The surface covered by this antibody Fv was a largely helical, acidic stretch near the C-terminus of MhqR, an HTH-type transcriptional regulator from Bacillus subtilis.

Target sequence: MTEKSLKLFIVLSRAYRSINDHMNKHIHKHGLNPTEFAVLELLYHKGDQPLQQIGDKILLASGSITYVVDKLEQKELLIRKASPTDRRVTFAQITEKGIGLLNDIFPDHAAEIDEMISVLSEEEVEMCTEMLKRVGLNAKQFHNK

Starting Fv: VH: QVQLQESGPGLVKPSETLSLTCTVSGFSISNYFWHWVRQAPGKGLEWLGVILPAGITKYNTPFTSRLTISVDTSKNQFSLKLSSVTAADTAVYYCARMSFLPFDHWGQGTLVTVSS VL: EIVLTQSPDFQSVTPKEKVTITCRASQSVDFFLHWYQQKPDQSPKLLIKHASKLLSGIPSRFSGSGSGTDFTLTINSLEAEDAATYYCQQSRFGIVTFGQGTKLEIK

Here is the predicted structure of the unmutated complex.
């Protein structure tokens, strides 16, 4: 039992890393690093966000959201704007250039994920998704300990 | 430039095995998904199967018992074998590269005729 | 298996006219529907990927639209060189299917 559980954990960890490493290379080809992409993706899907919330949501290890936002602003992919209700709060807003870039990236991004997963049948994908979901929900309860 | 070229016998007798090779130049065969597609005279495109970089294959359902796709990375080639052929297998055979799900590069095609 | 059904099978058209070709999928393919042009005795050529993204070097008179199950290829002012057979294609879960083809001829 323990040997099989450890093997599952190792295989899951390696699969995630392999997929993620490949996807990060493709993000880099579009002139972005993974953190920059995560910021743009958040703004694209959720709209304008305060800088602090962006840092919290993407879990920046260094807490260096200002640096990432500076780089994206230099690339003209987002702008800063003051909150209309509290001028001490700065929001980031994705630009039309940023939206256009993500519209170019997302279809190919999703297509590559599909290619990597295509070693599985549709039934296997559905079964694997459900099994991993159950494990993830159980693991989330450990955070409450 | 990525180029694909099919090669193999143009005439195959019924009940024998059709064997084709696709030679890839300008790119490593290890990096993409490589497909075989055929087209019977006057008919549409029919997908046969794919080989992935790990050597995993998927075949179109009617061909699962007769089709083998393999790769030779040292020669930068991948191959098709279709056993027990009939006149219905007469077609132009294409090799193709999948990139981001569509086929962005195709070989020129080779006609294989199944006849006594 | 996802079946792709094109319409029409054949169309005779006059230069400069607008041409519309449809592709219907038996199940949703989201936006992962691709269009090819095949001229006589030639290999297929990718025109549009992901429903609407025109490939580099393809004339702007070609456009694609749709998502889910219903897709359209449009040629906005037909040129004589556009006489060809057009195919749609999808590859969900690594299983590829093509539409049956739409042949365009010049009147």
């Amino acid at each position: 039992m323990t040997e099989k559980s450890l093997k599952l954990f190792i295989v899951l960890s390696r699969a995630y890393r392999s997929i993620n490493d490949h996807m990060n290379k493709h993000i880099h080809k579009h002139g972005l690093n993974p953190t920059e992409f995560a910021v743009l993706e958040l703004l694209y899907h959720k709209g304008d966000q305060p800088l602090q919330q962006i840092g919290d949501k993407i879990l920046l290890a260094s807490g260096s959201i200002t640096y990432v936002v500076d780089k994206l602003e230099q690339k003209e992919l987002l702008i800063r704007k003051a909150s209309p209700t509290d001028r001490r709060v700065t929001f980031a807003q994705i630009t039309e250039k940023g939206i256009g870039l993500l519209n170019d990236i997302f279809p190919d991004h999703a297509a590559e994920i599909d290619e990597m997963i295509s070693v599985l049948s549709e039934e296997e994908v559905e079964m694997c998704t459900e099994m991993l979901k159950r494990v993830g929900l159980n693991a989330k309860q450990f955070h409450n300990k | 430039q990525v180029q694909l070229q099919e090669s193999g016998p143009g005439l195959v007798k019924p009940s024998e095995t059709l064997s084709l090779t696709c030679t890839v130049s300008g790119f490593s065969i290890s990096n993409y998904f490589w497909h075989w597609v055929r087209q019977a005279p006057g008919k549409g495109l029919e997908w046969l199967g794919v080989i992935l970089p790990a050597g995993i294959t998927k075949y179109n359902t009617p061909f699962t018992s007769r089709l083998t796709i393999s790769v030779d990375t040292s020669k930068n080639q991948f191959s098709l074998k279709l056993s027990s052929v009939t006149a219905a297998d007469t077609a132009v055979y294409y090799c193709a590269r999948m990139s981001f799900l569509p086929f962005d590069h195709w070989g020129q095609g080779t006609l294989v005729t199944v006849s006594s | 298996e996802i079946v792709l059904t094109q319409s029409p099978d054949f169309q005779s058209v006059t230069p400069k006219e607008k041409v519309t070709i449809t592709c219907r999928a038996s199940q949703s393919v989201d936006f992962f529907l691709h269009w090819y042009q095949q001229k006589p005795d030639q290999s297929p050529k990718l025109l549009i990927k992901h429903a609407s993204k025109l490939l580099s070097g393809i004339p702007s008179r070609f456009s694609g639209s749709g998502s889910g199950t219903d897709f359209t290829l449009t040629i906005n002012s037909l040129e004589a060189e556009d006489a060809a057979t057009y195919y749609c294609q999808q590859s969900r879960f690594g299983i590829v299917t093509f539409g049956q083809g739409t042949k365009l001829e010049i009147k």

All structures and binding changes below came from computational prediction, and none was measured. Numbering is sequential along each chain rather than by an antibody scheme, and binder residues are marked VH or VL.

At the start, VH Phe33, Phe100 and Leu101 surrounded target Glu115, while CDR-H2 lay against target residues 118 to 120. VL covered target Pro107 through Ala111 on one side and reached Glu122 and Val125 on the other. Each mutant was compared with the template, meaning the best design up to that point.

## Mutant 1: VH 33 and 98

VH phenylalanine 33 to asparagine (CDR-H1) with VH methionine 98 to leucine (CDR-H3) underperformed in silico. VH Asn33 replaced aromatic packing against target Glu115 with a hydrogen bond, while VH 98 only grazed that residue in either form. VL Lys53 gained a salt bridge to target Asp108, but lost VH packing at target Asp108, Asp114 and Val119 may have outweighed it.

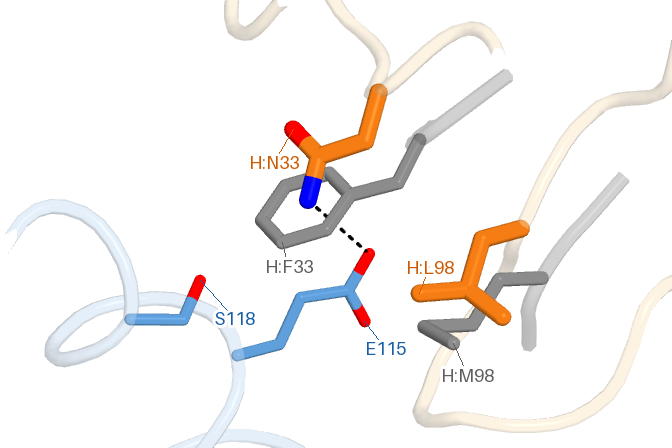
VH phenylalanine 33 to asparagine and methionine 98 to leucine beside target Glu115 and Ser118, with old side chains gray, new ones orange and target residues blue. Dashes in these pictures mark polar contacts in a single prediction; the text goes by what most predictions agree on, which may be fewer bonds.

## Mutant 2: VH 33, 53 and 100, VL 93

VH phenylalanine 33 to glutamine, proline 53 to isoleucine and phenylalanine 100 to lysine, plus VL phenylalanine 93 to serine, were predicted to destabilize the complex severely. The discarded rings had covered much of the site, including target Glu112, Glu115 and Val125. No reliable pose emerged, and no single mutation could be blamed.

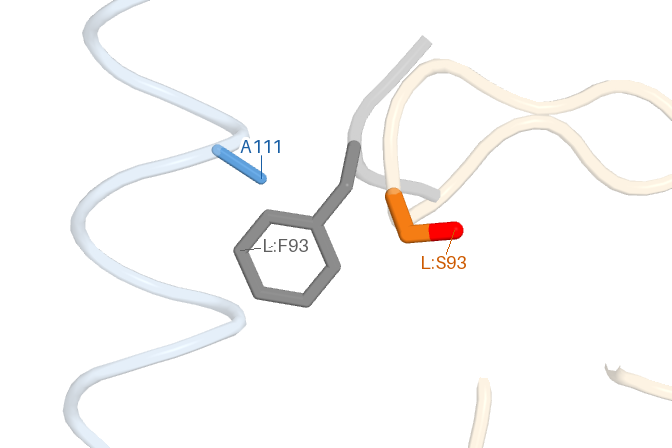
VL phenylalanine 93 to serine near target Ala111, with the template overlaid on the mutant's pose.

## Mutant 3: VH 100

Alone, VH phenylalanine 100 to lysine left predicted affinity about the same, so the template stayed. This CDR-H3 lysine kept the backbone hydrogen bond to target Glu115 and formed a salt bridge with Asp108. That gain was perhaps offset by losses, including packing against target His26 and the hydrogen bond from VL His50 to target Asp108.

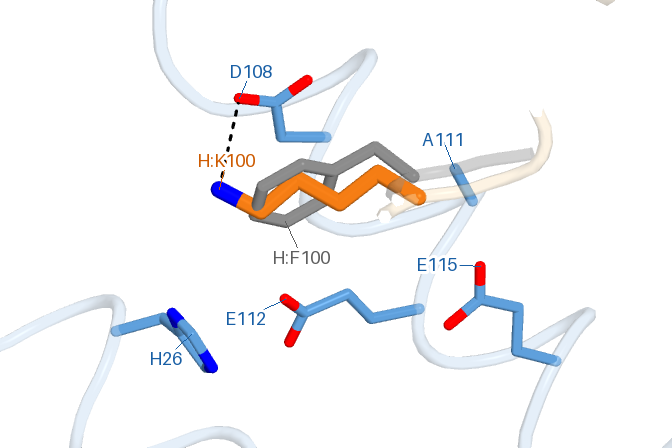
VH phenylalanine 100 to lysine among target His26, Asp108, Glu112 and Glu115.

## Mutant 4: VL 53

VL lysine 53 to asparagine, in CDR-L2, was expected to reduce affinity. The lysine had only brushed target Asp104, and the asparagine barely reached Pro107. Removing a positive charge beside an acidic surface may have mattered, and VL Phe31 and VH Leu101 also lost packing against target Pro107 and Asp114, respectively.

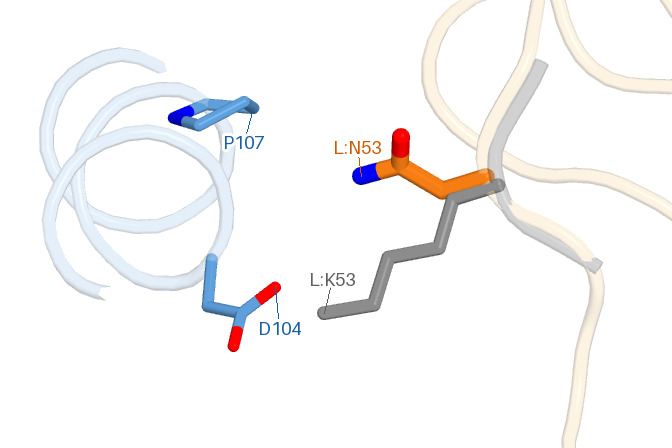
VL lysine 53 to asparagine beside target Asp104 and Pro107.

## Mutant 5: VH 58 and 100

Pairing VH lysine 58 to alanine with VH phenylalanine 100 to lysine underperformed badly in silico, leaving the binding mode uncertain. VH Lys58, in CDR-H2, had hydrogen-bonded to the backbone of target Ser118 and Leu120, which an alanine side chain cannot do. Since VH Lys100 alone was neutral, losing this anchor was the likelier cause.

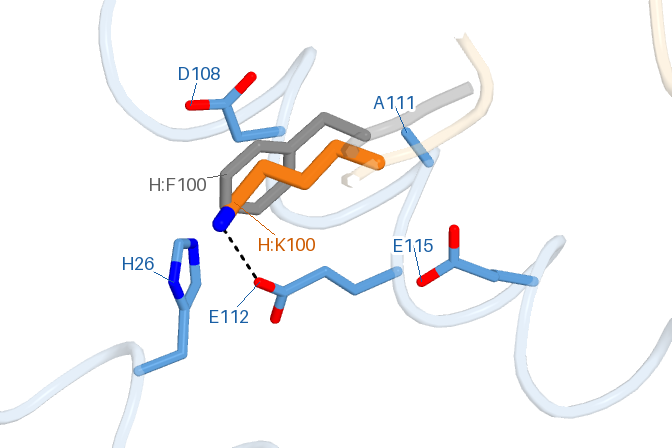
VH phenylalanine 100 to lysine with target His26, Asp108, Glu112 and Glu115.

## Mutant 6: VL 50

VL histidine 50 to phenylalanine was predicted to destabilize the complex. The new CDR-L2 ring packed against target Pro107, Asp108 and Ala111, but could not keep the histidine's hydrogen bond to Asp108. VL Lys49, in the framework, lost its salt bridge to the same aspartate, suggesting that extra packing was a poor substitute for polar partners.

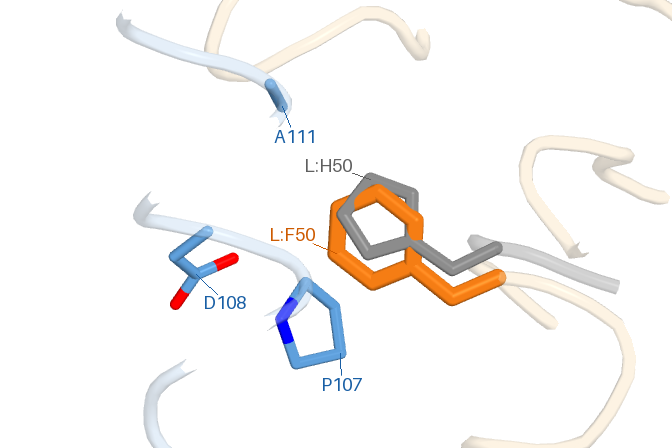
VL histidine 50 to phenylalanine beside target Pro107, Asp108 and Ala111.

## Mutant 7: VH 98, VL 53

With VH methionine 98 to tyrosine and VL lysine 53 to histidine, expected affinity fell sharply. Both original residues had made only marginal contact, and the mutant could not be placed with confidence. Crowding at the base of CDR-H3 and loss of charge were both possible causes.

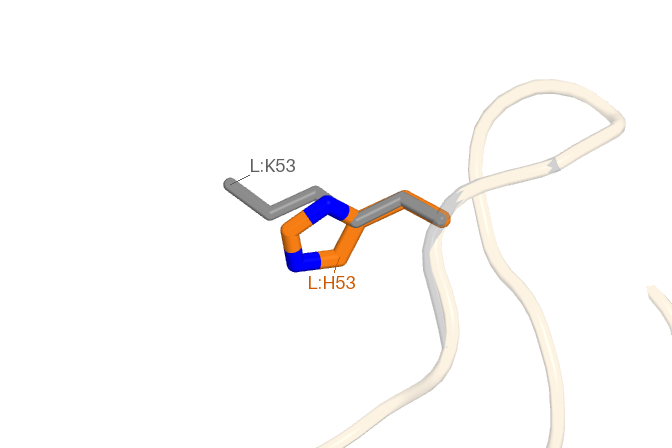
VL lysine 53 to histidine, with the template overlaid on the mutant's pose and no target residue close enough to draw.

## Mutant 8: VL 31 and 93

VL phenylalanine 31 to tryptophan (CDR-L1) with VL phenylalanine 93 to histidine (CDR-L3) underperformed by a wide margin in silico. The first ring had rested on target Pro107, the second on Glu122 and Val125. Disturbing both ends of the footprint may have been too much, although there was no trustworthy pose to check.

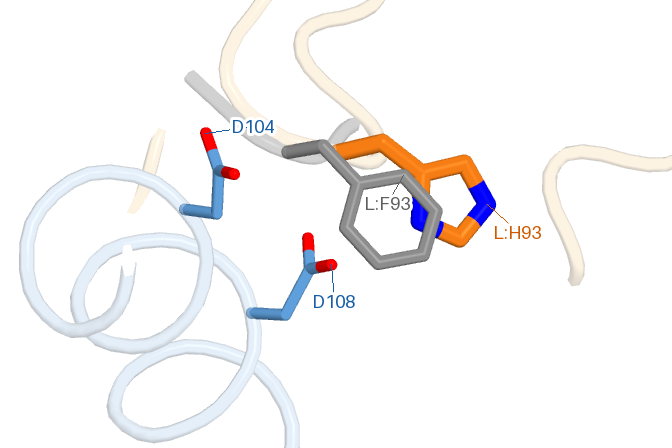
VL phenylalanine 93 to histidine near target Asp104 and Asp108, with the template overlaid on the mutant's pose.

## Mutant 9: VH 34 and 98

VH tryptophan 34 to leucine with VH methionine 98 to leucine outperformed the template in silico and replaced it. VH Leu98 now packed against target Glu115, which the methionine had only skimmed. VH 34, in CDR-H1, made no consistent target contact either way, so any effect was probably indirect. VH Leu98 had also appeared in mutant 1, so it did not guarantee a gain.

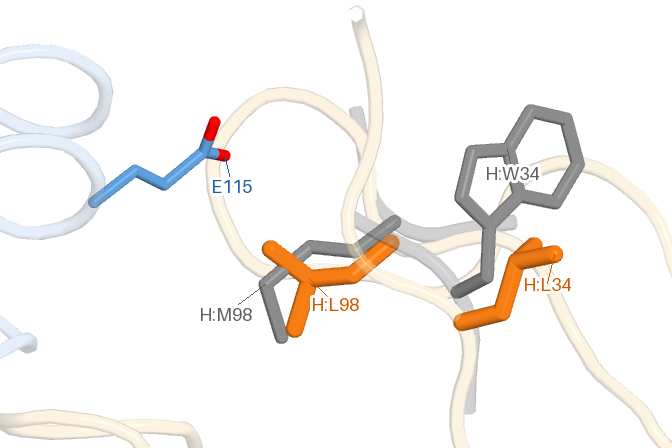
VH methionine 98 to leucine and tryptophan 34 to leucine, with target Glu115.

## Mutant 10: VH 33, 52, 99 and 100

VH phenylalanine 33 to asparagine, leucine 52 to phenylalanine, serine 99 to aspartate and phenylalanine 100 to lysine were together predicted to stabilize the complex, and all were carried forward. VH Phe52 extended the CDR-H2 packing from target Val119 to Ser118, and VH Lys100 formed a salt bridge with target Glu112.

Those gains plausibly covered some costs. VH Asn33 made only slight contact, VH Asp99 put a negative charge near target Glu112 and Glu115, and VH Leu101 lost its backbone hydrogen bond to the latter. The individual contributions could not be separated.

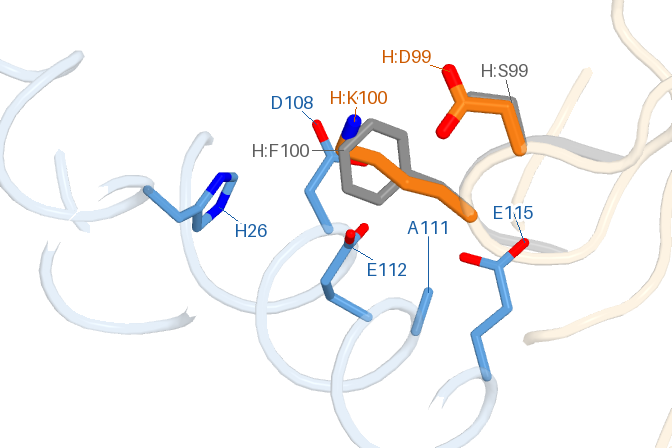
VH phenylalanine 100 to lysine and serine 99 to aspartate among target Asp108, Glu112 and Glu115.

## Mutant 11: VH 58 and 100, VL 93 and 94

VH lysine 58 to tyrosine and lysine 100 to tyrosine, with VL phenylalanine 93 to arginine and glycine 94 to threonine, were expected to reduce affinity greatly. The set removed the lysines that had bonded to the target's Ser118 and Leu120 backbone and to Glu112, along with the ring against target Val125. Without a dependable pose, any of these remained a suspect.

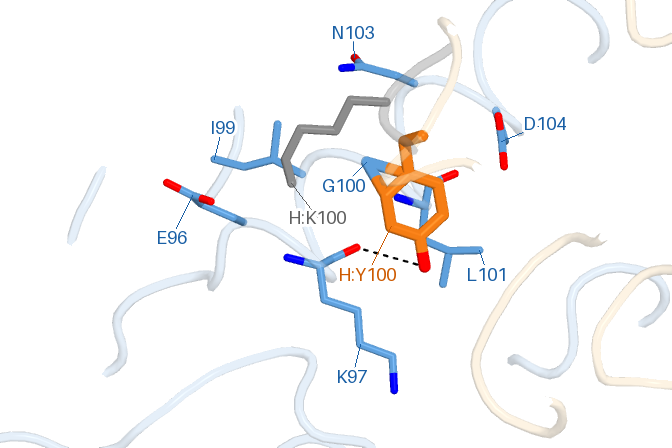
VH lysine 100 to tyrosine near target Glu96, Lys97, Asn103 and Asp104, with the template overlaid on the mutant's pose.

## Mutant 12: VL 55

VL leucine 55 to glutamate was essentially neutral in silico and was not kept. Neither side chain engaged the target steadily from this CDR-L2 position. Nearby changes seemed to balance out: VL Arg92 switched its salt bridge from target Glu122 to Asp114, and VH made small gains while VL His50 lost its hydrogen bond.

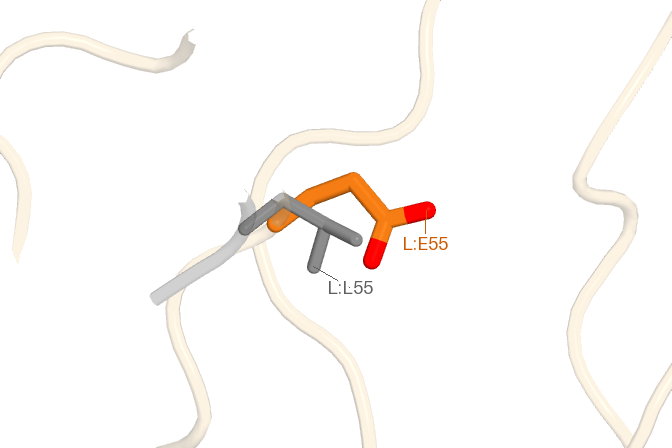
VL leucine 55 to glutamate, with no target residue close enough to draw.

## Mutant 13: VH 102

VH proline 102 to tyrosine was expected to enhance affinity and joined the template. Neither residue made steady target contact, but VH Asn33 gained a hydrogen bond to target Glu115, and VL Phe31 gained packing against target Phe106. Proline restricts the backbone, so replacing it may have let CDR-H3 and its neighbors settle more favorably.

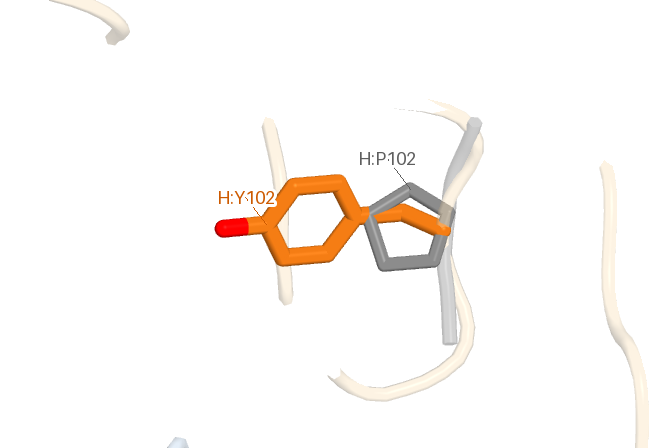
VH proline 102 to tyrosine, with no target residue within drawing range.

## Mutant 14: VH 101

Changing VH leucine 101 to histidine underperformed in silico. The histidine hydrogen-bonded to target Asp114 but gave up the leucine's packing against Glu115, and VL Phe31 slipped off target Phe106. Despite its acidic neighbors, this CDR-H3 position seemed better served by a nonpolar side chain lying along their carbon atoms.

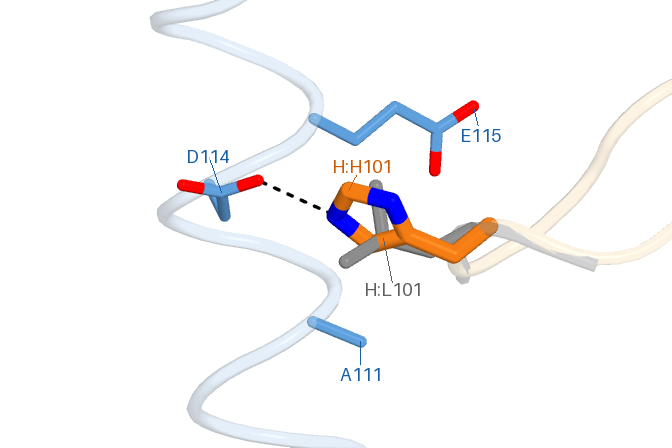
VH leucine 101 to histidine beside target Ala111, Asp114 and Glu115.

## Mutant 15: VH 100

VH lysine 100 to arginine was predicted to destabilize the complex. The charge was unchanged, but the salt bridge moved from target Glu112 to Asp108. Target Glu115 also lost its hydrogen bond with VH Asn33 and its packing with VH Leu98, suggesting that the bulkier side chain shifted the surrounding loops.

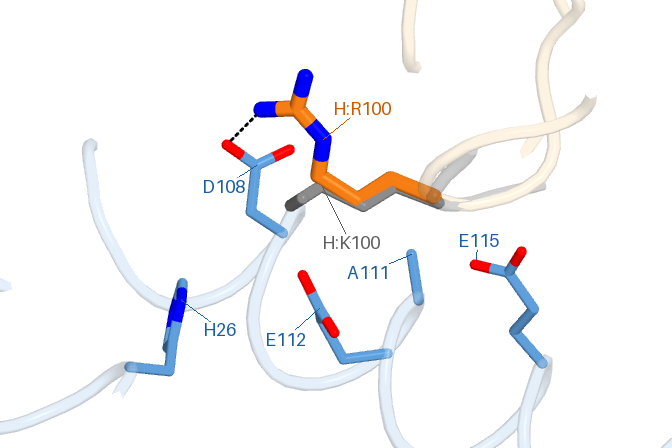
VH lysine 100 to arginine among target Asp108, Ala111, Glu112 and Glu115.

## Mutant 16: VH 33, 98 and 100, VL 93

VH asparagine 33 to serine, leucine 98 to methionine and lysine 100 to arginine, plus VL phenylalanine 93 to glycine, lowered expected affinity. VH Ser33 and Met98 both kept contact with target Glu115. VH Arg100 again paired with target Asp108 instead of Glu112, and VL Gly93 lost the packing against target Glu122 and Val125, making these the likelier liabilities.

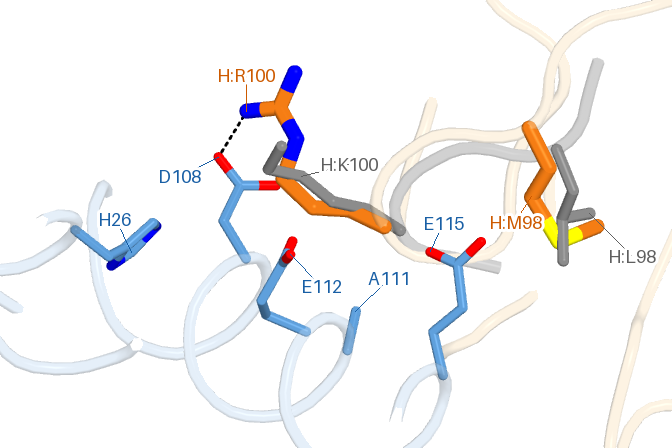
VH lysine 100 to arginine and leucine 98 to methionine, with target Asp108, Glu112 and Glu115.

## The best design and what the predictions favored

Mutant 13 was the best overall: VH: QVQLQESGPGLVKPSETLSLTCTVSGFSISNYNLHWVRQAPGKGLEWLGVIFPAGITKYNTPFTSRLTISVDTSKNQFSLKLSSVTAADTAVYYCARLDKLYFDHWGQGTLVTVSS VL: EIVLTQSPDFQSVTPKEKVTITCRASQSVDFFLHWYQQKPDQSPKLLIKHASKLLSGIPSRFSGSGSGTDFTLTINSLEAEDAATYYCQQSRFGIVTFGQGTKLEIK

It differed from the start only in VH, carrying Asn33, Leu34, Phe52, Leu98, Asp99, Lys100 and Tyr102. It far outperformed the start in silico, although its interface was predicted with only moderate confidence.

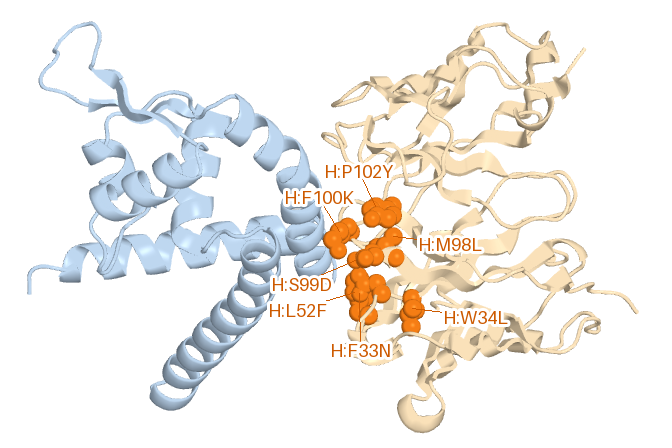
The whole final complex, with the target pale blue, the binder pale orange and side chains that differ from the start as orange spheres.

At the acidic center, the predictions favored lysine over arginine at VH 100, paired with target Glu112, and leucine over histidine at VH 101. VH Asn33 and Leu98 supplied hydrogen bonding and packing at target Glu115, though both were favored only in combinations. To one side, VH Lys58 held the target backbone while VH Phe52 and Ile56 covered target Val119.

In VL, the predictions favored polar or basic residues near target Asp108 and Asn103, namely VL Lys49, His50 and Lys53. They also favored keeping phenylalanines at VL 31 and 93, against target Pro107 and Val125 at opposite ends of the site.

The changes to avoid, by these predictions, were stripping target Asp108 of its polar partners, removing the lysines at VH 58 or VL 53, and replacing VL Phe93, although the evidence for VH 58 and VL 93 came only from combined mutations.